Q: The target is LSU ribosomal protein L38E from Ignicoccus: MQSFEELDKRVLSQPNKNVVRCKVTKGAEKSKVKVITSRRMYVIIIPTEKLDEVLNAIKEKTGCENVEIYE

The starting antibody Fv, numbered sequentially along each chain, is: VH: EVQLVESGGGLVQPGGSLRLSCAASGYTFTYYSIHWVRQAPGKGLEWIGGISPYNGRTIFSPKFKGRFTISADTSKNTAYLQMNSLRAEDTAVYYCARSGISNAFDYWGQGTLVTVSS VL: DIQMTQSPSSLSASVGDRVTITCRASSSVSSLKVHWYQQKPGKAPKLLIYSTSRLQSGVPSRFSGSRSGTDFTLTISSLQPEDFATYYCQQSLSSSSPPTFGQGTKVEIK

Structure prediction before any mutation:
């Protein structure tokens, strides 16, 4: 899983997405987002300036608000 | 830049109805929920309810459920507050605000004044 | 619903003072978060602190937030002229739970 667009298309927009939590390693310029479902973990790396938008999209599409941010 | 602009406020008689609009720009409209918060003159902030533009789900303060409804039009990036059976105590500035992942209201409009009087 | 009791309702302070404002939650739920807003007359509220202790982008570092039990505190370490305003706390548990605001604290020039 290489981009948010790919994650969105293949996971977040699917009807049976059971996203349990997100873990974020926040960097100065890049952030790693781990999206954890009941079955597997997906990892993307995004610009840190997009982090808020990405996390909110996950929340709105999947209902998951369980986010841990590590700086 | 993220911007929210309320409109539709004005003077209305008791028992009347009014629809407020919240036009959003500068971000992906379906990625954030929109909430309505009011403030009576000289008083504090009072949450009314909110909507997810992604799926249309709403949540309301029990105080307003039944008289007020919230909707969104994703083709216009606009949320609405429909207010019915208005009373004098509904006189307030009405704000819309965007809610982020933390459930904090990170951006607010400048508000629109609703005055309910005969 | 979780009630937020904000104190004091008003205070007078001088430029340079350390100011603390407290919101007490009616429940000790550990997942409870509190957000803090500044509001100047005729203006919309502005988010200062979110998730209890996180500083919103563009907000000066003299603002900080903390929690002890059911008490949530906003601190201004050295009050500036632009900080004379009314401050509100707001609780949140989840996007499906109604948030509530404290009643506000007016910070006035001494």
């Amino acid at each position: 899983m290489q981009s948010f667009e790919e994650l969105d298309k293949r996971v977040l927009s699917q009807p049976n997405k059971n996203v349990v939590r997100c873990k974020v390693t926040k960097g100065a310029e890049k952030s790693k987002v781990k999206v954890i479902t009941s079955r597997r973990m997906y990892v993307i790396i995004i610009p840190t300036e997009k982090l808020d938008e990405v996390l909110n999209a996950i929340k709105e599409k999947t209902g998951c608000e369980n986010v841990e941010i590590y700086e | 830049e993220v911007q929210l602009v309320e409109s539709g406020g004005g003077l209305v008689q008791p028992g009347g109805s009014l629809r407020l609009s919240c036009a959003a720009s500068g971000y992906t409209f379906t990625y954030y929920s929109i909430h309505w918060v009011r403030q009576a003159p000289g008083k504090g902030l009072e949450w009314i309810g909110g909507i997810s533009p992604y799926n249309g789900r709403t949540i309301f303060s029990p105080k307003f459920k039944g008289r007020f409804t919230i909707s969104a039009d994703t083709s216009k990036n606009t949320a609405y507050l429909q207010m019915n059976s208005l009373r004098a105590e509904d006189t307030a500035v009405y704000y819309c605000a965007r809610s982020g992942i933390s459930n904090a209201f990170d951006y607010w409009g400048q508000g629109t004044l609703v005055t309910v009087s005969s | 619903d979780i009630q937020m009791t904000q104190s004091p309702s008003s205070l007078s302070a001088s430029v340079g003072d350390r100011v603390t404002i407290t919101c007490r939650a009616s429940s000790s739920v550990s997942s409870l978060k509190v957000h803090w807003y500044q509001q100047k007359p005729g203006k919309a509220p502005k988010l200062l602190i979110y998730s209890t202790s996180r500083l919103q982008s563009g907000v000066p570092s003299r603002f900080s937030g903390s929690r002890s039990g059911t008490d949530f505190t906003l601190t201004i370490s050295s009050l500036q002229p632009e900080d004379f305003a009314t401050y509100y706390c707001q609780q949140s548990l989840s996007s499906s739970s109604p948030p509530t605001f404290g009643q506000g604290t007016k910070v006035e020039i001494k």

A: All structures and outcomes here are computed predictions and may not reflect real binding.

Q: Do the heavy-chain swaps H:Tyr54 to Ser, H:Asn55 to Lys and H:Gly100 to Leu make a stronger or weaker candidate?

A: Far weaker, the prediction says. In CDR-H2, serine bonds to the backbone of the target's Glu60 but gives up tyrosine's packing against Glu60 and Lys61, although the new lysine reaches Lys61. In CDR-H3, leucine loses glycine's backbone bond to Lys59. Target residues carry no chain prefix.

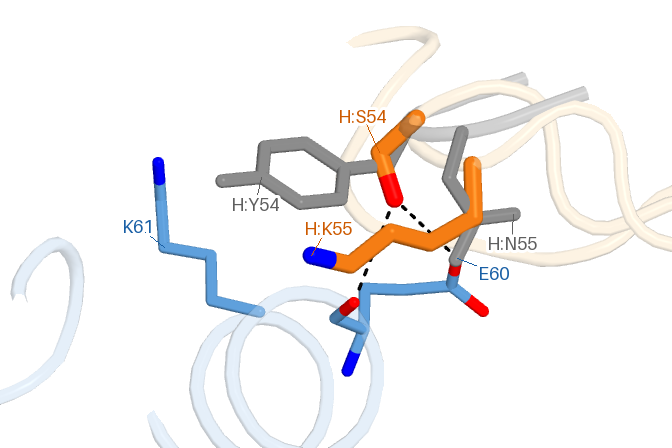
H:Tyr54 to Ser and H:Asn55 to Lys beside Glu60 and Lys61, with old side chains gray, new ones orange and target residues blue. Each close-up shows one of several predicted models, with close polar atoms joined by dashes; only those that persist from model to model count as bonds in the text.

Q: With H:Tyr31 to Arg, H:Tyr32 to Ser, H:Ser99 to Asp and the light-chain swap L:Ser96 to Ala, is binding tighter?

A: No, it is predicted to be much looser. Salt bridges form with Glu53 and Lys59, but CDR-H1 loses its tyrosine contacts with Lys61 and Asp52. H:Asp99 also sits near Glu60, where like charges may repel.

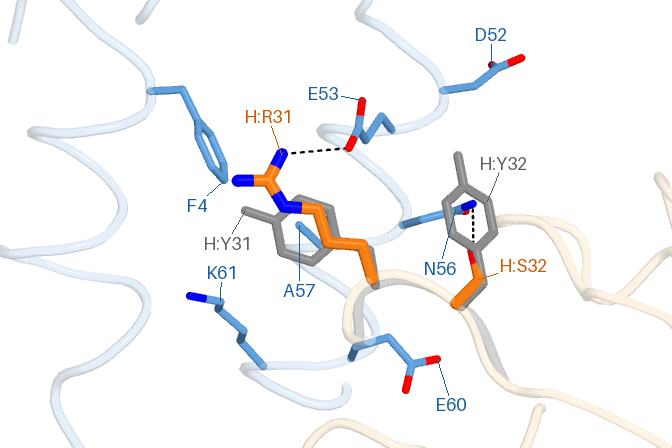
H:Tyr31 to Arg and H:Tyr32 to Ser near Phe4, Asp52, Glu53 and Asn56.

Q: What happens with H:Thr30 to Glu, H:Gly100 to Asp, H:Ile101 to Leu and L:Ser31 to Asn?

A: Predicted binding goes up, making this the incumbent, or best design so far. The contacts hardly explain why: leucine, like isoleucine, rests on Leu55, Lys59 and Val67, and H:Asp100 keeps the backbone bond to Lys59. H:Asp106 no longer crowds Asp52, which may help.

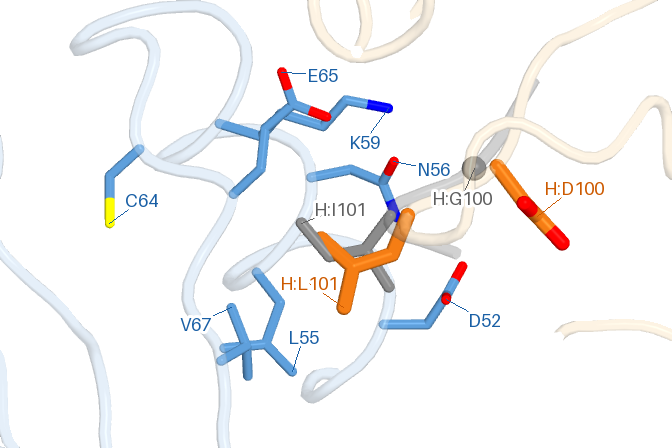
H:Ile101 to Leu and H:Gly100 to Asp near Leu55, Lys59 and Val67.

Q: Is a design with H:Leu101 to Thr, H:Asn103 to Gln and L:Ser95 to His a better binder?

A: No, it is expected to be far poorer, with no reliable placement on the target. The swaps disturb leucine's packing site and both residues that hydrogen-bond to Glu65, so none can be blamed alone.

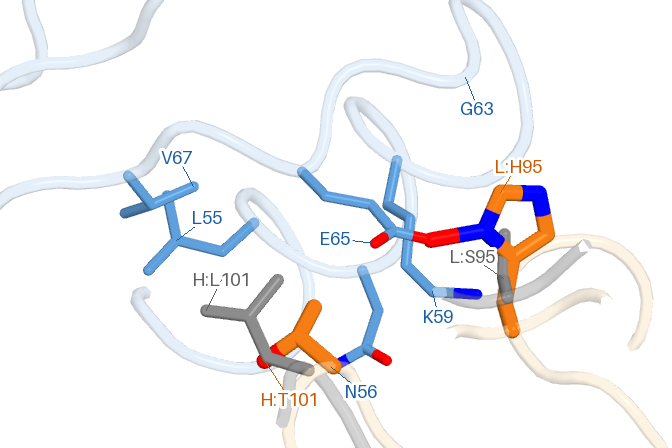
H:Leu101 to Thr and L:Ser95 to His near Leu55, Lys59 and Glu65.

Q: Stronger or weaker with H:Tyr32 to Ile, H:Arg98 to Met and H:Leu101 to Asn?

A: Much weaker, it seems, and the predicted docking is uncertain. The tyrosine lay against Asn56 and the leucine against Leu55 and Val67. H:Arg98 had no stable contact, though it might support the loop.

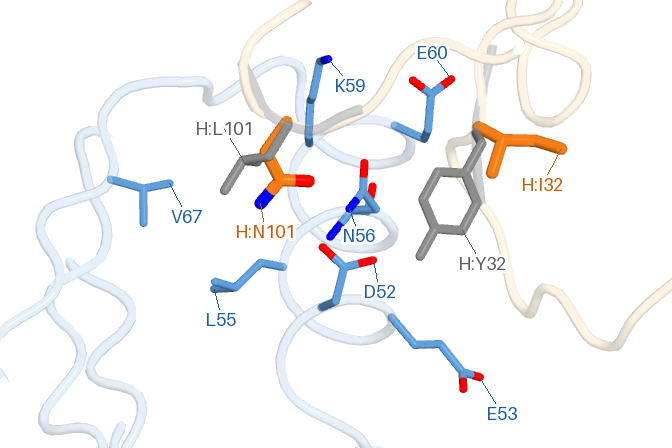
H:Leu101 to Asn and H:Tyr32 to Ile near Leu55, Asn56 and Val67, overlaid on the incumbent's pose.

Q: Do H:Asp100 to Asn, L:Val29 to Asp and L:Leu93 to Tyr tighten binding?

A: No, predicted binding is about as tight, so the incumbent stays. H:Asn100 holds Lys59 through its backbone, which needs no charge, and neither light-chain position engages the target.

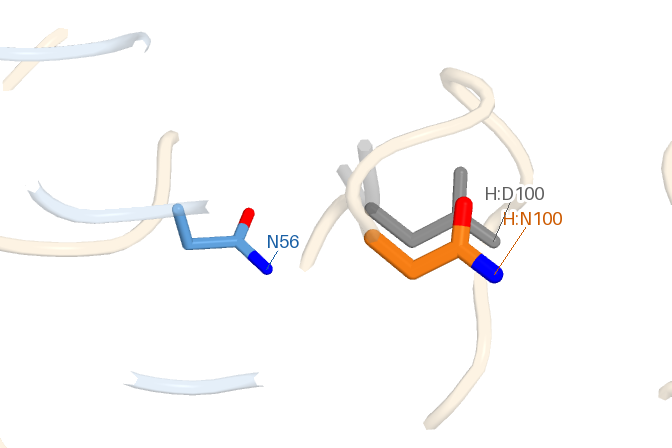
H:Asp100 to Asn beside Asn56.

Q: What happens with H:Ser52 to Ile, H:Tyr54 to Thr and H:Asn103 to Pro?

A: Binding likely drops sharply, and no dependable pose emerges. Isoleucine cannot replace serine's hydrogen bond to Glu60, threonine offers less packing surface, and proline lacks the amide that held Lys59 and Glu65.

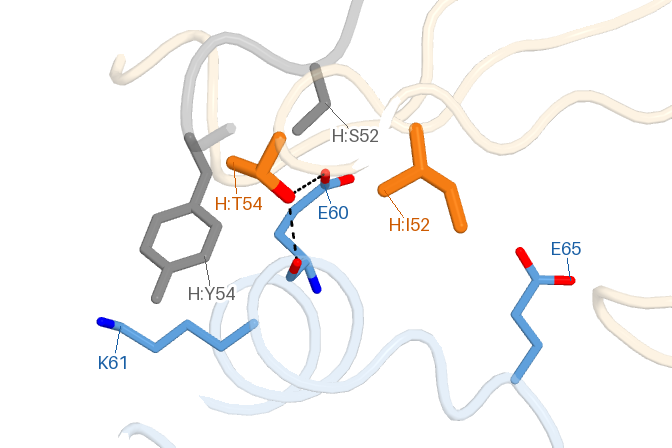
H:Tyr54 to Thr and H:Ser52 to Ile near Glu60, Lys61 and Glu65.

Q: Do H:Tyr31 to Thr, H:Ser33 to Thr and H:Asn55 to Tyr give a better binder?

A: No, a far poorer one is predicted, despite new hydrogen bonds to Glu60 and Lys61. H:Thr31 keeps Ala57 but no longer reaches Glu53, and H:Leu101 loses its backbone bond to Asn56.

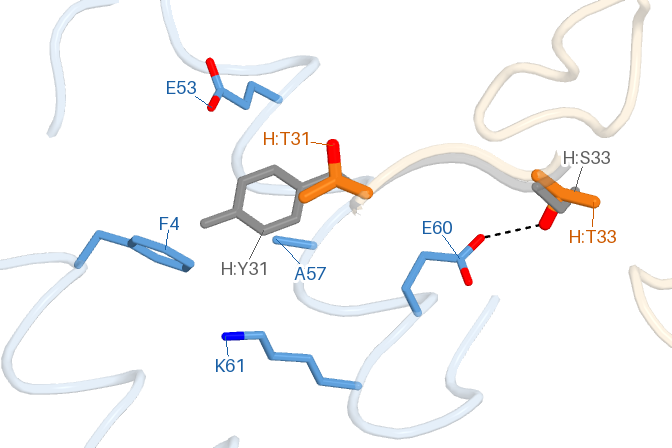
H:Tyr31 to Thr and H:Ser33 to Thr near Glu53, Ala57 and Glu60.

Q: Stronger or weaker with H:Tyr54 to Met, H:Leu101 to Ile and L:Ser96 to Ile?

A: Neither; the prediction is about level, and the incumbent stays. Methionine covers Glu60 and Lys61 as tyrosine did, suggesting a ring is optional. H:Ile101 gains a backbone bond to Asp52, while CDR-H3 loses hydrogen bonds to Lys59.

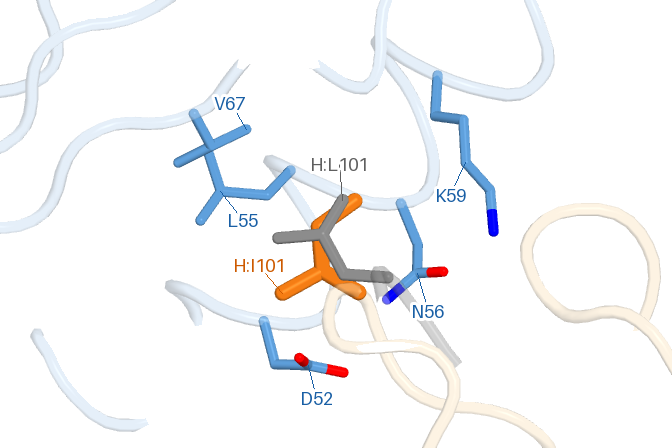
H:Leu101 to Ile near Asp52, Leu55 and Lys59.

Q: Do H:Tyr54 to Trp and H:Leu101 to Ser tighten binding?

A: Yes, in the prediction, and this becomes the incumbent. Serine gives up Val67 but bonds to Asp52 through both backbone and hydroxyl, while still touching Leu55. Tryptophan lies against Lys61, and H:Tyr31 gains a hydrogen bond to Asp8. The two swaps' contributions cannot be separated.

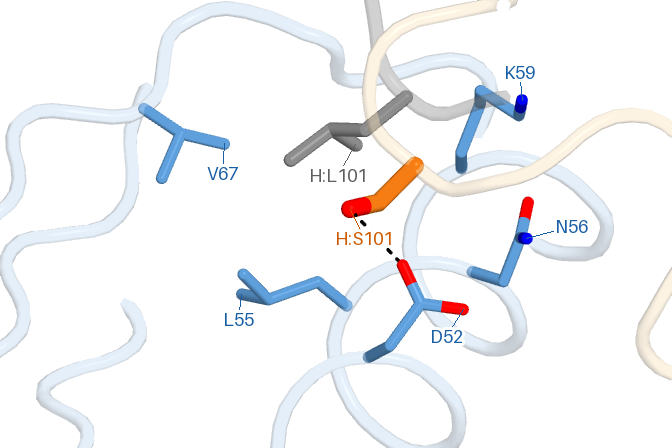
H:Leu101 to Ser near Asp52, Leu55 and Asn56.

Q: What happens with H:Glu30 to Ser, H:Trp54 to Tyr, H:Asp100 to Asn and H:Ser101 to Ile?

A: Binding likely goes down. Isoleucine regains Val67 but forfeits the bonds to Asp52. The salt bridge from H:Glu30 to Lys61 also disappears, along with the backbone bond from H:Asp100 to Lys59.

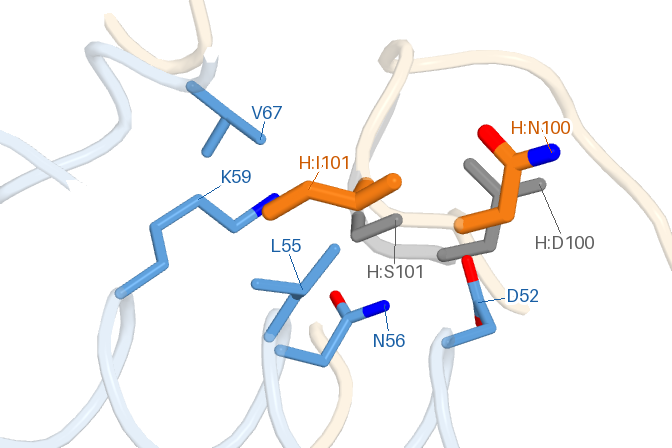
H:Ser101 to Ile and H:Asp100 to Asn near Asp52, Lys59 and Val67.

Q: Do H:Asp106 to His and L:Ser95 to Tyr give a better binder?

A: No, it is predicted to be on par, and neither swap is kept. Histidine removes a negative charge near Asp52. In CDR-L3, tyrosine trades serine's side-chain bond to Glu65 for packing on Lys59, Gly63 and Glu65, while keeping the backbone bond.

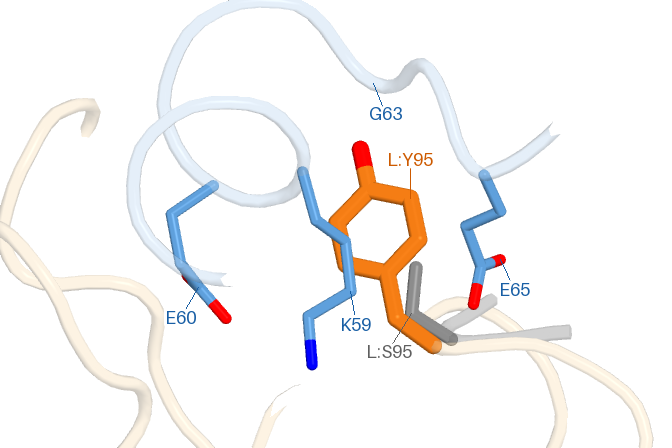
L:Ser95 to Tyr near Lys59, Gly63 and Glu65.

Q: Stronger or weaker with H:Ser99 to Tyr and L:Arg54 to Lys?

A: Neither, it seems, so the incumbent stands. The backbone bond from H:99 to Asn56 survives the larger side chain. CDR-L2 loses its salt bridge to Glu71, apparently at little cost.

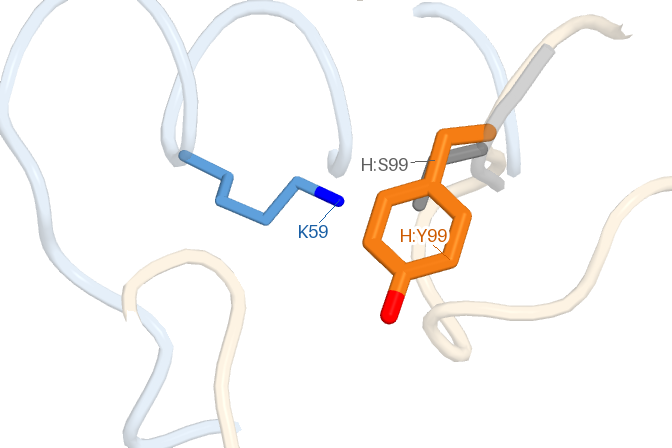
H:Ser99 to Tyr beside Lys59.

Q: Do H:Tyr32 to Thr, H:Ser33 to Gly and H:Asp100 to Met tighten binding?

A: Yes, tighter binding is predicted, and this is the new incumbent. Methionine packs against Asp52, where aspartate placed a like charge, and glycine's backbone bonds to Glu60. These gains plausibly outweigh tyrosine's lost bonds to Asp52 and Glu53.

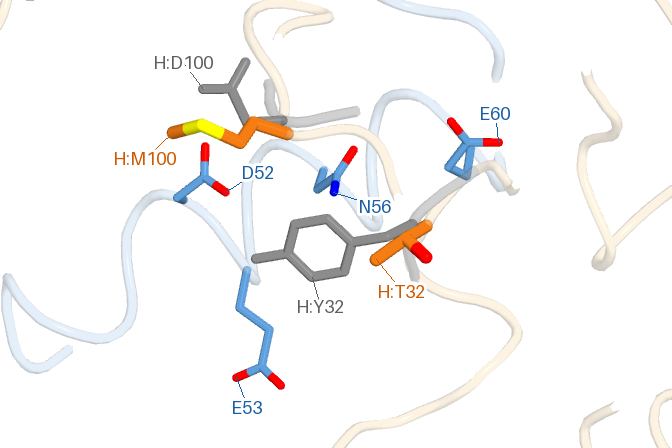
H:Asp100 to Met and H:Tyr32 to Thr near Asp52, Glu53 and Asn56.

Q: What happens with H:Met100 to Leu, H:Asn103 to Trp and L:Ser95 to Arg?

A: Binding likely falls steeply, with no trustworthy pose. Bulky residues replace both small polar partners of Glu65. Tyrosine was tolerated at L:95, so size there is unlikely to be the whole explanation.

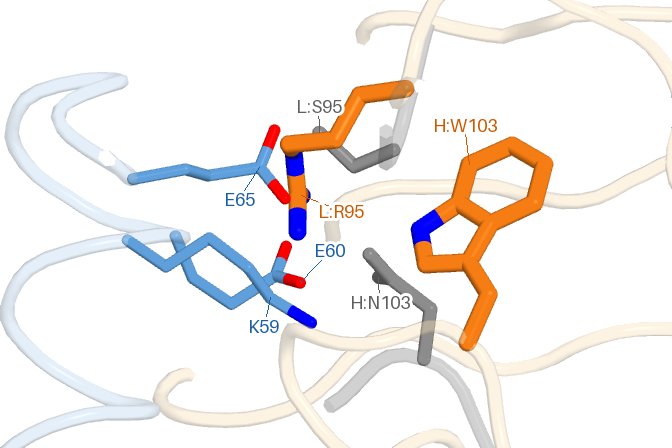
L:Ser95 to Arg and H:Asn103 to Trp near Lys59 and Glu65, overlaid on the incumbent's pose.

Q: Do H:Gly33 to Ser, H:Met100 to Asn and H:Ser101 to Ile give a better binder?

A: No, a far poorer one is expected. The backbone bonds to Glu60 and Lys59 persist, but Asp52 loses both methionine's packing and serine's hydrogen bonds. H:Glu30 also loses its bridge to Lys61.

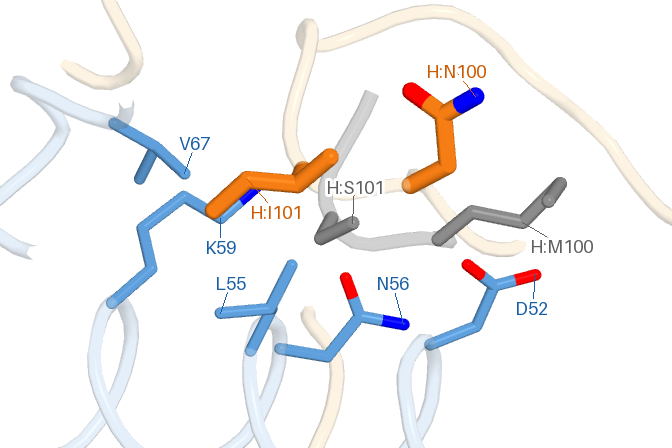
H:Ser101 to Ile and H:Met100 to Asn near Asp52, Leu55 and Lys59.

Q: Stronger or weaker with H:Ser52 to Gly and H:Ser101 to Gly?

A: Far weaker, it seems. The hydroxyls that held Glu60 and Asp52 are gone, and the pose shifts, with H:Gly101 bonding to the backbones of Val19 and Glu65. Those serines may help fix the antibody's position.

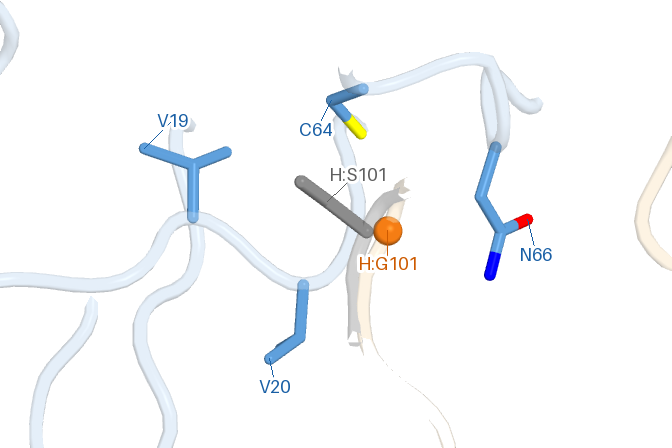
H:Ser101 to Gly near Val19, Val20, Cys64 and Asn66, with the incumbent overlaid on the new pose.

Q: Do H:Thr32 to Ser, H:Gly33 to Tyr and H:Ser102 to Thr tighten binding?

A: No, it is predicted to loosen greatly. H:Ser32 bonds to Asn56 and H:Tyr33 packs on Lys59 and Glu60, but H:Glu30 loses Lys61 and H:Tyr31 its bond to Asp8. The added ring may displace CDR-H1.

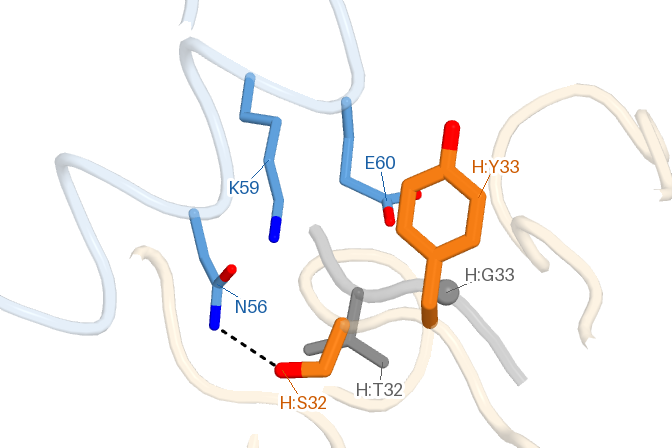
H:Gly33 to Tyr and H:Thr32 to Ser near Asn56, Lys59 and Glu60.

Q: Which design is best overall?

A: The incumbent carrying H:Glu30, H:Thr32, H:Gly33, H:Trp54, H:Met100, H:Ser101 and L:Asn31 is predicted to bind far better than the start: VH: EVQLVESGGGLVQPGGSLRLSCAASGYTFEYTGIHWVRQAPGKGLEWIGGISPWNGRTIFSPKFKGRFTISADTSKNTAYLQMNSLRAEDTAVYYCARSMSSNAFDYWGQGTLVTVSS VL: DIQMTQSPSSLSASVGDRVTITCRASSSVSNLKVHWYQQKPGKAPKLLIYSTSRLQSGVPSRFSGSRSGTDFTLTISSLQPEDFATYYCQQSLSSSSPPTFGQGTKVEIK

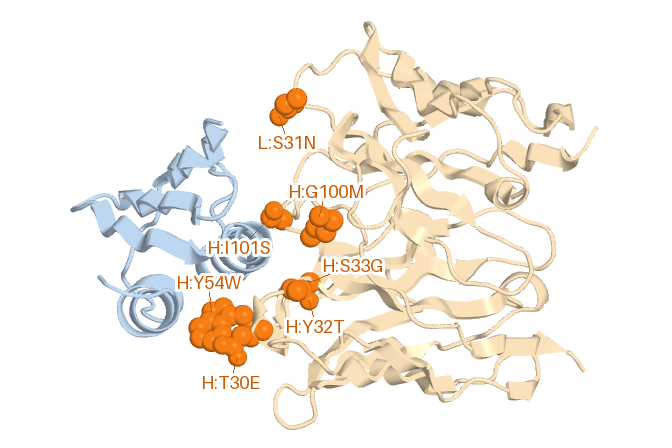
The final complex, with the target pale blue, the binder pale orange and changed side chains as orange spheres.

Q: What does this target want from a binder?

A: The predictions favor gripping the helical stretch from Asp52 to Lys61, plus the loop residue Glu65. Asp52 suits a serine at H:101 and an uncharged packing side chain, methionine, at H:100. Glu60 takes hydrogen bonds from H:Ser52 and the backbone of a small H:33. Lys61 suits a large side chain at H:54 and a salt bridge from H:Glu30, while H:Tyr31 spans Phe4, Asp8, Glu53 and Ala57. H:Asn103 bonds to Lys59 and Glu65, aided by the L:95 backbone at Glu65.

The predictions disfavor shrinking H:31 or H:54, replacing H:Ser52 or H:Asn103, and trading established contacts for new salt bridges. Since the swaps came in groups, each single-position preference remains an inference.